# Antibody Fv mutations against a peptidoglycan binding-like domain-containing protein from Calditerricola satsumensis

Target sequence: MVIDGPLFGYAGVEYRKLVRGDRGSLVVLVQNRLRAAGYYKGSCHGVFDGATEYAVKRFQRAWGLPVTGLIGWQDYVALGLIE

Starting heavy (HC) and light (LC) chains, each numbered sequentially: VH: DVQLQESGPSLVKPSQTLSLTCSVTGDSITLGIWSWIRKFPGNRLEYMGYVNPGGIIYYNPSLKSRISITRDTSKNQYYLDLNSVTTEDTATYYCANLFGGYWGQGTLVTVSA VL: DIVLTQSPATLSVTPGNSVSLSCRASQSVSILLHWYQQKSHESPRLLIKFTNTLMSGIPSRFSGSGSGTDFTLSINSVETEDFGMYFCQQVRYNSWTFGGGTKLEIK

Predicted starting complex, target first:
Amino acid sequence: MVIDGPLFGYAGVEYRKLVRGDRGSLVVLVQNRLRAAGYYKGSCHGVFDGATEYAVKRFQRAWGLPVTGLIGWQDYVALGLIE
Amino acid sequence: DVQLQESGPSLVKPSQTLSLTCSVTGDSITLGIWSWIRKFPGNRLEYMGYVNPGGIIYYNPSLKSRISITRDTSKNQYYLDLNSVTTEDTATYYCANLFGGYWGQGTLVTVSA
Amino acid sequence: DIVLTQSPATLSVTPGNSVSLSCRASQSVSILLHWYQQKSHESPRLLIKFTNTLMSGIPSRFSGSGSGTDFTLSINSVETEDFGMYFCQQVRYNSWTFGGGTKLEIK
Repeated sequence: MVIDGPLFGYAGVEYRKLVRGDRGSLVVLVQNRLRAAGYYKGSCHGVFDGATEYAVKRFQRAWGLPVTGLIGWQDYVALGLIE
Repeated sequence: DVQLQESGPSLVKPSQTLSLTCSVTGDSITLGIWSWIRKFPGNRLEYMGYVNPGGIIYYNPSLKSRISITRDTSKNQYYLDLNSVTTEDTATYYCANLFGGYWGQGTLVTVSA
Repeated sequence: DIVLTQSPATLSVTPGNSVSLSCRASQSVSILLHWYQQKSHESPRLLIKFTNTLMSGIPSRFSGSGSGTDFTLSINSVETEDFGMYFCQQVRYNSWTFGGGTKLEIK
């Protein structure tokens, strides 16, 4: 995997789009992955705040993904969180 | 316009360290993913590794014991060191920002006694 | 280690005809697969990223499809400028492995 680590939430678990203001365990997983890869410097508190959004954009730009600041299907795949 | 240029020796002796520099103009190496790739005789490509915007380094596991990638953000350069080379390391070496589609022109490095 | 197998090794085609180039991964790479073209004496050029996203400036006659282990690069109505080497690359696993390539040549 480009971003190492097990796939949290297992194959077959339905992912959902994450946007600023969202919270929960999916946000924690995204924050942990972004921090491990050096895009996010904050704590993995499970709130999709401005710092999280900025880190998502930095990740997206580096990977040539659409720079939306949102976590969608392609972003989950690139982060190694789903198939 | 982003441009990448490889520089370094064209001839290296077996057991030595191959050292290359990639000089980048037109963009900051603190933005994006900056890679080393080599092409062997016979048209085989091998991905060697990269540095990401945070300075985190990822290596091809097959090279992990011999490879080092570093960067100097003040010079906007990043570097490849490949230790303990053999004639099998003879290749054209490229620096690239793969997702951006930017490649250097490539530099042939021959490993020969 | 993940292996990408490209077939055929050489594909001869008359300009104007359409072709498909195959890339098969030894294990799933999801959609994390890229296609490159390399013409003689040139650096590789990224054509398609993430299976089917065409890079800016690449003609629309190029397209990509697939998922998991089986991927296809299609060229509709091949032009003389299209002859050269084509490589696939997976970016799911840290090796970021390239395939062995397909040579597209004039028939």

All structures and binding outcomes here are computed predictions, not measurements.

## HC Ile33 to Pro and LC Tyr93 to Leu

Q: Would HC Ile33 to Pro with LC Tyr93 to Leu strengthen the predicted grip on the target?

A: No, the modelled grip is far weaker, and the starting design remains the baseline. HC Ile33 in CDR-H1 packs against target Ala62 and Trp63, while LC Tyr93 in CDR-L3 has no steady target contact. The variant cannot be placed reliably. Proline may disturb the backbone, but the two effects cannot be separated.

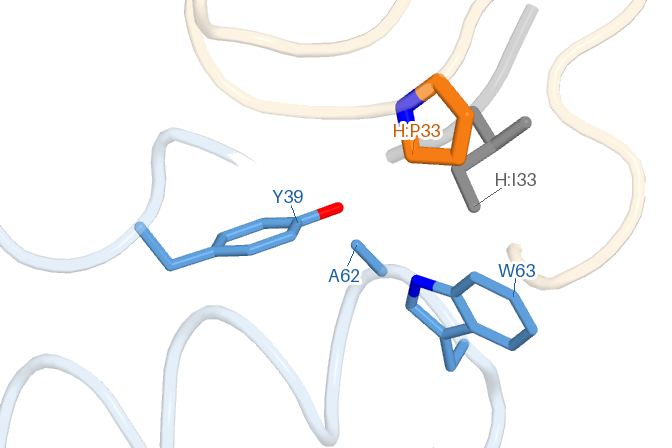
HC Ile33 to Pro near target Tyr39, Ala62 and Trp63, with the old side chain gray, the new one orange and target residues blue. Here and below, any dashes link polar atoms that lie close in one sampled model; the text follows the consensus of the predictions, so the two can differ.

## LC Val91 to Leu

Q: Would ordering LC Val91 to Leu give me a better predicted binder than I have now?

A: Yes, it is predicted to be better, and it becomes the baseline. Both side chains only graze target Trp63 from CDR-L3, so the contacts do not explain the gain.

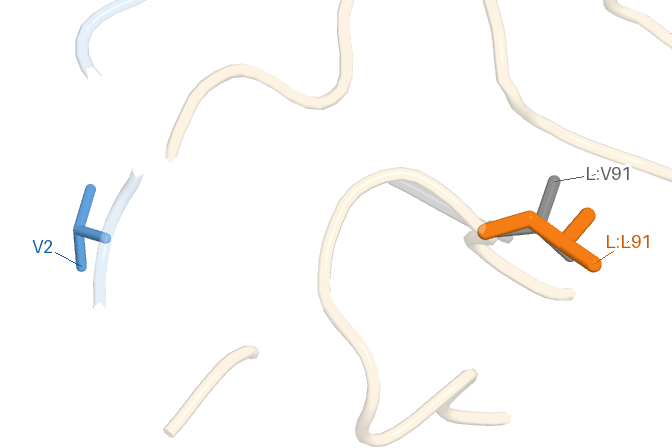
LC Val91 to Leu, shown with target Val2.

## LC Lys49 to Thr

Q: Would the LC Lys49 to Thr variant be expected to bind less well than the baseline?

A: Yes, far less well in the prediction, so the baseline stays. LC Lys49, a framework residue, hydrogen bonds to the backbone of target Gly64. With threonine, no reliable binding arrangement emerges. Its hydroxyl probably cannot reach as far as lysine's amine.

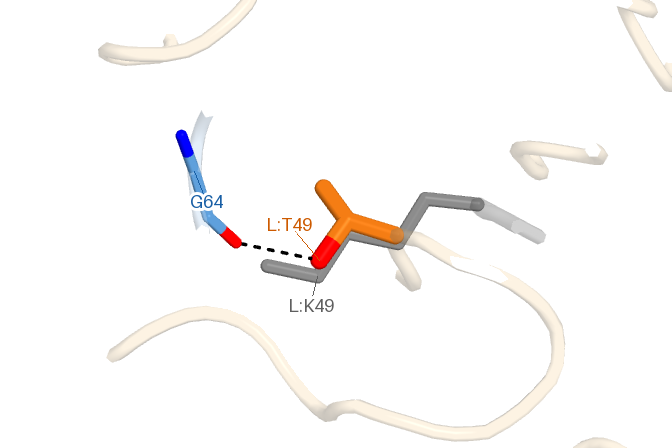
LC Lys49 to Thr beside target Gly64.

## HC Pro53 to Met and HC Ile56 to Leu

Q: What are HC Pro53 to Met and HC Ile56 to Leu together likely to do to binding?

A: Likely diminish it greatly, and neither is kept. In CDR-H2, Pro53 rests against target Tyr39 and Ala62, while Ile56 brushes target Ala37 and Gly38. The variant's position on the target is uncertain. Losing proline's rigidity could matter, though this pair alone cannot show that.

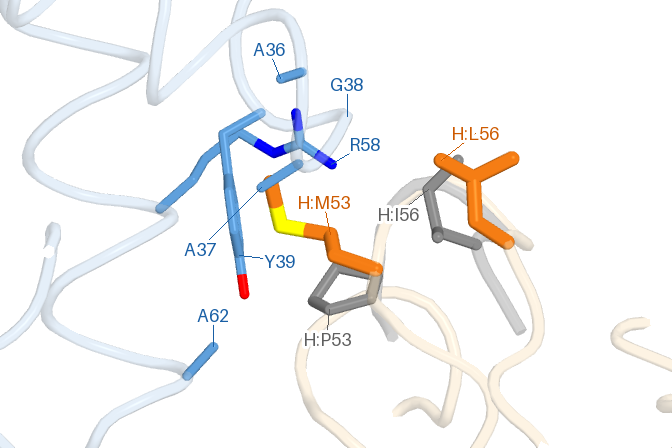
HC Pro53 to Met and HC Ile56 to Leu, laid onto the earlier design's pose near target Ala37, Gly38, Tyr39 and Ala62.

## LC Arg92 to His

Q: Is LC Arg92 to His expected to be affinity-enhancing or affinity-reducing?

A: Expected to be reducing, so arginine stays. From CDR-L3 it forms a salt bridge with target Glu83, which the shorter, mostly neutral histidine scarcely meets. Losing that charge pairing is a plausible cause. LC Leu32 also loses its packing against target Ala78.

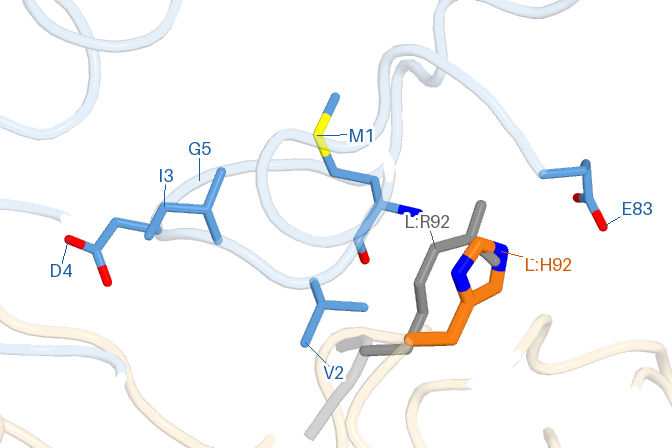
LC Arg92 to His with target Glu83 and Met1 through Gly5.

## LC Tyr93 to Ser

Q: What is the expected affinity change for the LC Tyr93 to Ser variant?

A: A large predicted decrease, leaving the baseline as it is. The tyrosine has no steady target contact, serine just grazes target Met1, and LC Leu32 comes away from target Ala78. These contacts explain little, but the ring may support the shape of CDR-L3. The earlier loss with HC Pro33 and LC Leu93 therefore cannot simply be blamed on proline.

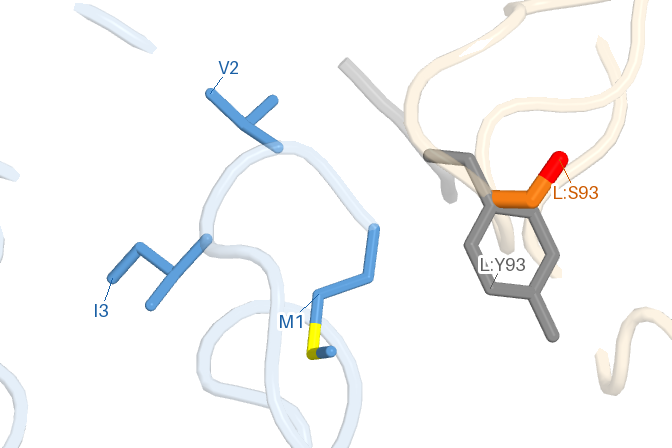
LC Tyr93 to Ser near target Met1, Val2 and Ile3.

## HC Ile56 to Leu

Q: Would HC Ile56 to Leu alone tighten the modelled hold on the target?

A: No, predicted binding stays roughly where it is, and isoleucine is retained. Leucine packs against target Ala37, where isoleucine lightly touches Ala37 and Gly38. Since this similar side chain is tolerated, HC Met53 is the likelier cause of the earlier pair's loss.

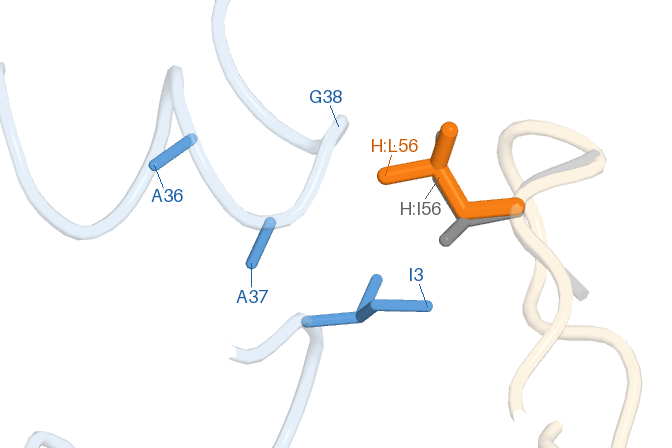
HC Ile56 to Leu near target Ile3, Ala36, Ala37 and Gly38.

## HC Phe99 to Val

Q: Going by the prediction, would ordering HC Phe99 to Val get me a better binder?

A: No, a worse predicted binder, so the baseline holds. Both residues pack against target Trp63 from CDR-H3, but the small, branched valine probably covers less of its broad ring.

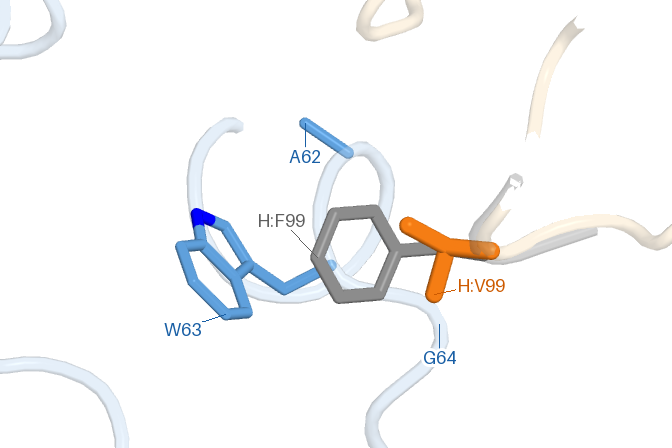
HC Phe99 to Val beside target Ala62, Trp63 and Gly64.

## HC Phe99 to Met

Q: Would the HC Phe99 to Met variant be predicted to bind less well than the baseline?

A: No, it is predicted to bind better, and it joins LC Leu91 in the new baseline. Methionine keeps phenylalanine's contact with target Trp63 and adds target Ala62. A long, flexible hydrophobic chain seems to fit this surface better than a rigid ring or a short branch.

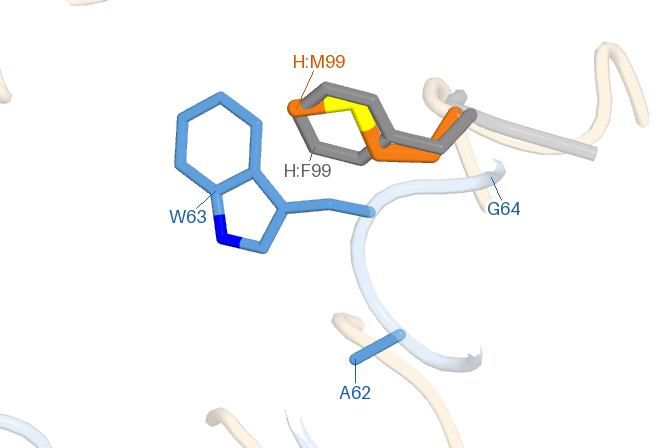
HC Phe99 to Met beside target Ala62, Trp63 and Gly64.

## HC Pro53 to Val

Q: What's HC Pro53 to Val likely to do to binding?

A: Likely diminish it, so proline stays. Valine still packs against target Tyr39 but loses target Ala62. Together with the methionine result, this suggests that proline's compact ring, or the loop shape it sets, matters more than hydrophobicity alone.

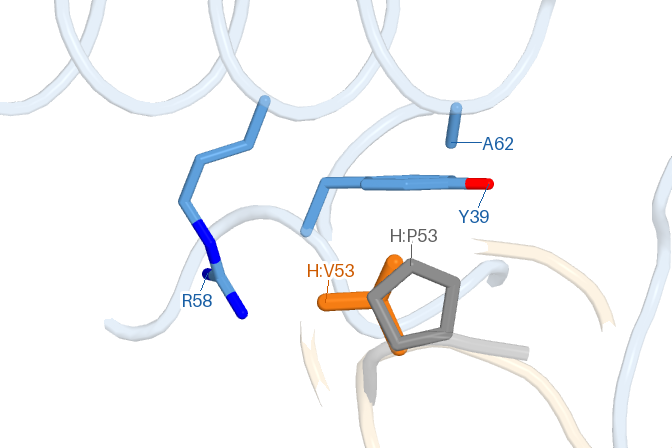
HC Pro53 to Val near target Tyr39, Arg58 and Ala62.

## LC Lys49 to Ser

Q: Is LC Lys49 to Ser expected to raise or lower affinity?

A: Expected to lower it sharply, and the baseline is unchanged. As with threonine, the model finds no dependable placement. Both short, neutral replacements suggest that lysine's length or charge is needed for the hydrogen bond to target Gly64.

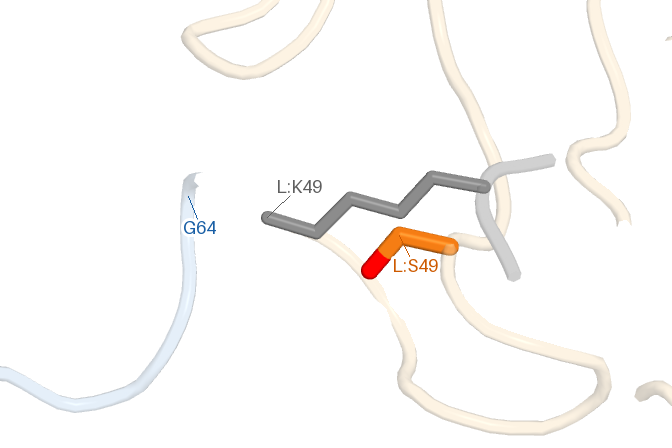
LC Lys49 to Ser beside target Gly64.

## HC Leu31 to Phe and HC Asn52 to Thr

Q: What affinity change is expected from HC Leu31 to Phe with HC Asn52 to Thr?

A: A large predicted decrease, and both are dropped. In CDR-H1, phenylalanine lies against target Arg61 as leucine does. In CDR-H2, threonine keeps asparagine's hydrogen bond to the backbone of target Ala37. The contacts neither explain the loss nor single out a mutation.

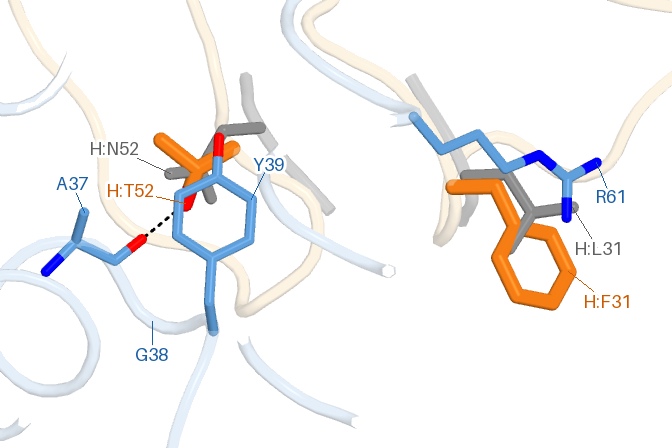
HC Leu31 to Phe and HC Asn52 to Thr near target Ala37, Gly38, Tyr39 and Arg61.

## LC Ser28 to Ala and LC Leu91 to Arg

Q: Would LC Ser28 to Ala with LC Leu91 to Arg strengthen the predicted grip?

A: No, it greatly weakens the modelled grip, so neither carries forward. Alanine in CDR-L1 cannot make serine's hydrogen bond to target Glu83. Arginine, like leucine, only skims target Trp63, but brings a charge near that hydrophobic ring.

Elsewhere, LC Ile31 gains packing against target Gln74, while HC Asp27 loses its salt bridge with target Arg61. HC Leu31 also leaves Arg61, and HC Met99 leaves target Ala62. This suggests a shift of the whole binder, which either mutation could cause.

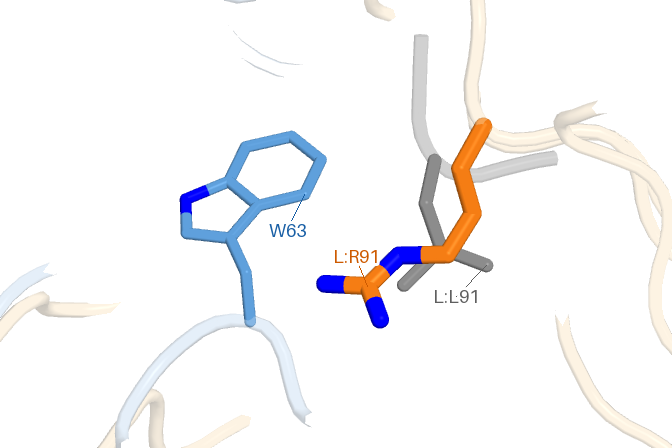
LC Leu91 to Arg beside target Trp63.

## HC Gly100 to His and LC Ile31 to Tyr

Q: Would ordering HC Gly100 to His with LC Ile31 to Tyr give me a better predicted binder?

A: Yes, a better one by prediction, and both enter the baseline. In CDR-H3, glycine has no steady target contact, whereas histidine hydrogen bonds to the backbone of target Arg61. In CDR-L1, isoleucine packs against target Trp73 only. Tyrosine spreads across Trp73, Gln74 and Val77, and hydrogen bonds to the Gln74 backbone.

Both larger side chains appear to reach unused surface, though their shares of the gain are unknown. The gain comes despite LC Ser28 losing its hydrogen bond to target Glu83.

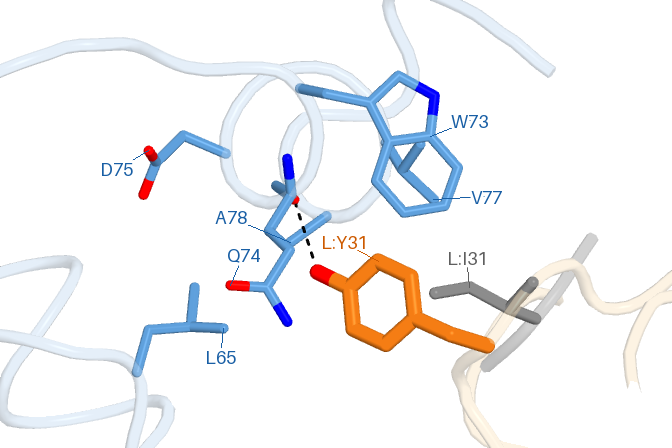
LC Ile31 to Tyr near target Trp73, Gln74, Val77 and Ala78.

## LC Phe50 to Asp

Q: Would the LC Phe50 to Asp variant be expected to bind less well than the baseline?

A: Yes, much less well in the model, so phenylalanine stays. It packs against target Trp63 and Leu65 from CDR-L2, while aspartate makes no lasting contact. A small, charged group probably suits this hydrophobic patch poorly. LC Lys49 also moves its hydrogen bond from the backbone of target Gly64 to that of Trp63, and now packs against Gly64.

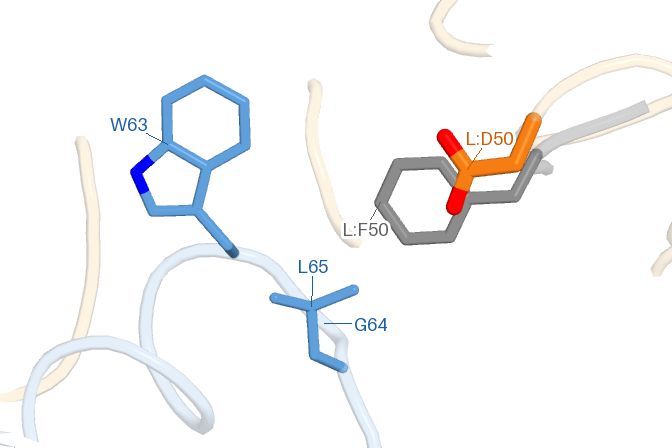
LC Phe50 to Asp beside target Trp63, Gly64 and Leu65.

## The overall best design

The best design combines LC Val91 to Leu, HC Phe99 to Met, HC Gly100 to His and LC Ile31 to Tyr. It is predicted to bind far better than the starting design, with a confidently modelled interface.

Its sequences are: VH: DVQLQESGPSLVKPSQTLSLTCSVTGDSITLGIWSWIRKFPGNRLEYMGYVNPGGIIYYNPSLKSRISITRDTSKNQYYLDLNSVTTEDTATYYCANLMHGYWGQGTLVTVSA VL: DIVLTQSPATLSVTPGNSVSLSCRASQSVSYLLHWYQQKSHESPRLLIKFTNTLMSGIPSRFSGSGSGTDFTLSINSVETEDFGMYFCQQLRYNSWTFGGGTKLEIK

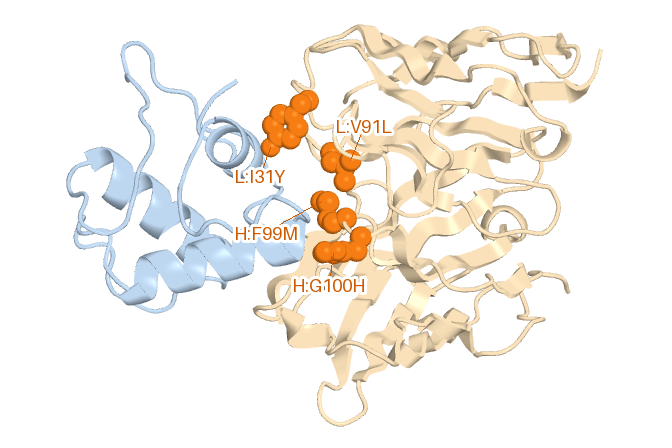
The final complex, with the target pale blue, the binder pale orange and side chains that differ from the start as orange spheres.

## What this target wants from a binder

The predictions favor hydrophobic cover around target Trp63, supplied by HC Ile33, HC Met99, LC Phe50 and LC Trp96. Flexible methionine does best of the residues tried at HC 99, and leucine is preferred to valine at LC 91. Nearby, compact HC Pro53 fits target Tyr39 and Ala62, while HC 56 accepts isoleucine or leucine.

They also favor polar side chains that reach the target's backbone: LC Lys49 to Gly64, HC Asn52 to Ala37 and HC His100 to Arg61. LC Tyr31, favored together with HC His100, adds both ring packing and a backbone hydrogen bond on the helix bearing target Gln74, where LC Leu32 meets Val77.

The models argue against short side chains at LC 49 or HC 99, aspartate at LC 50 and replacing HC Pro53. They also favor leaving LC Arg92 and LC Tyr93 alone, even though neither is among the final design's main contacts.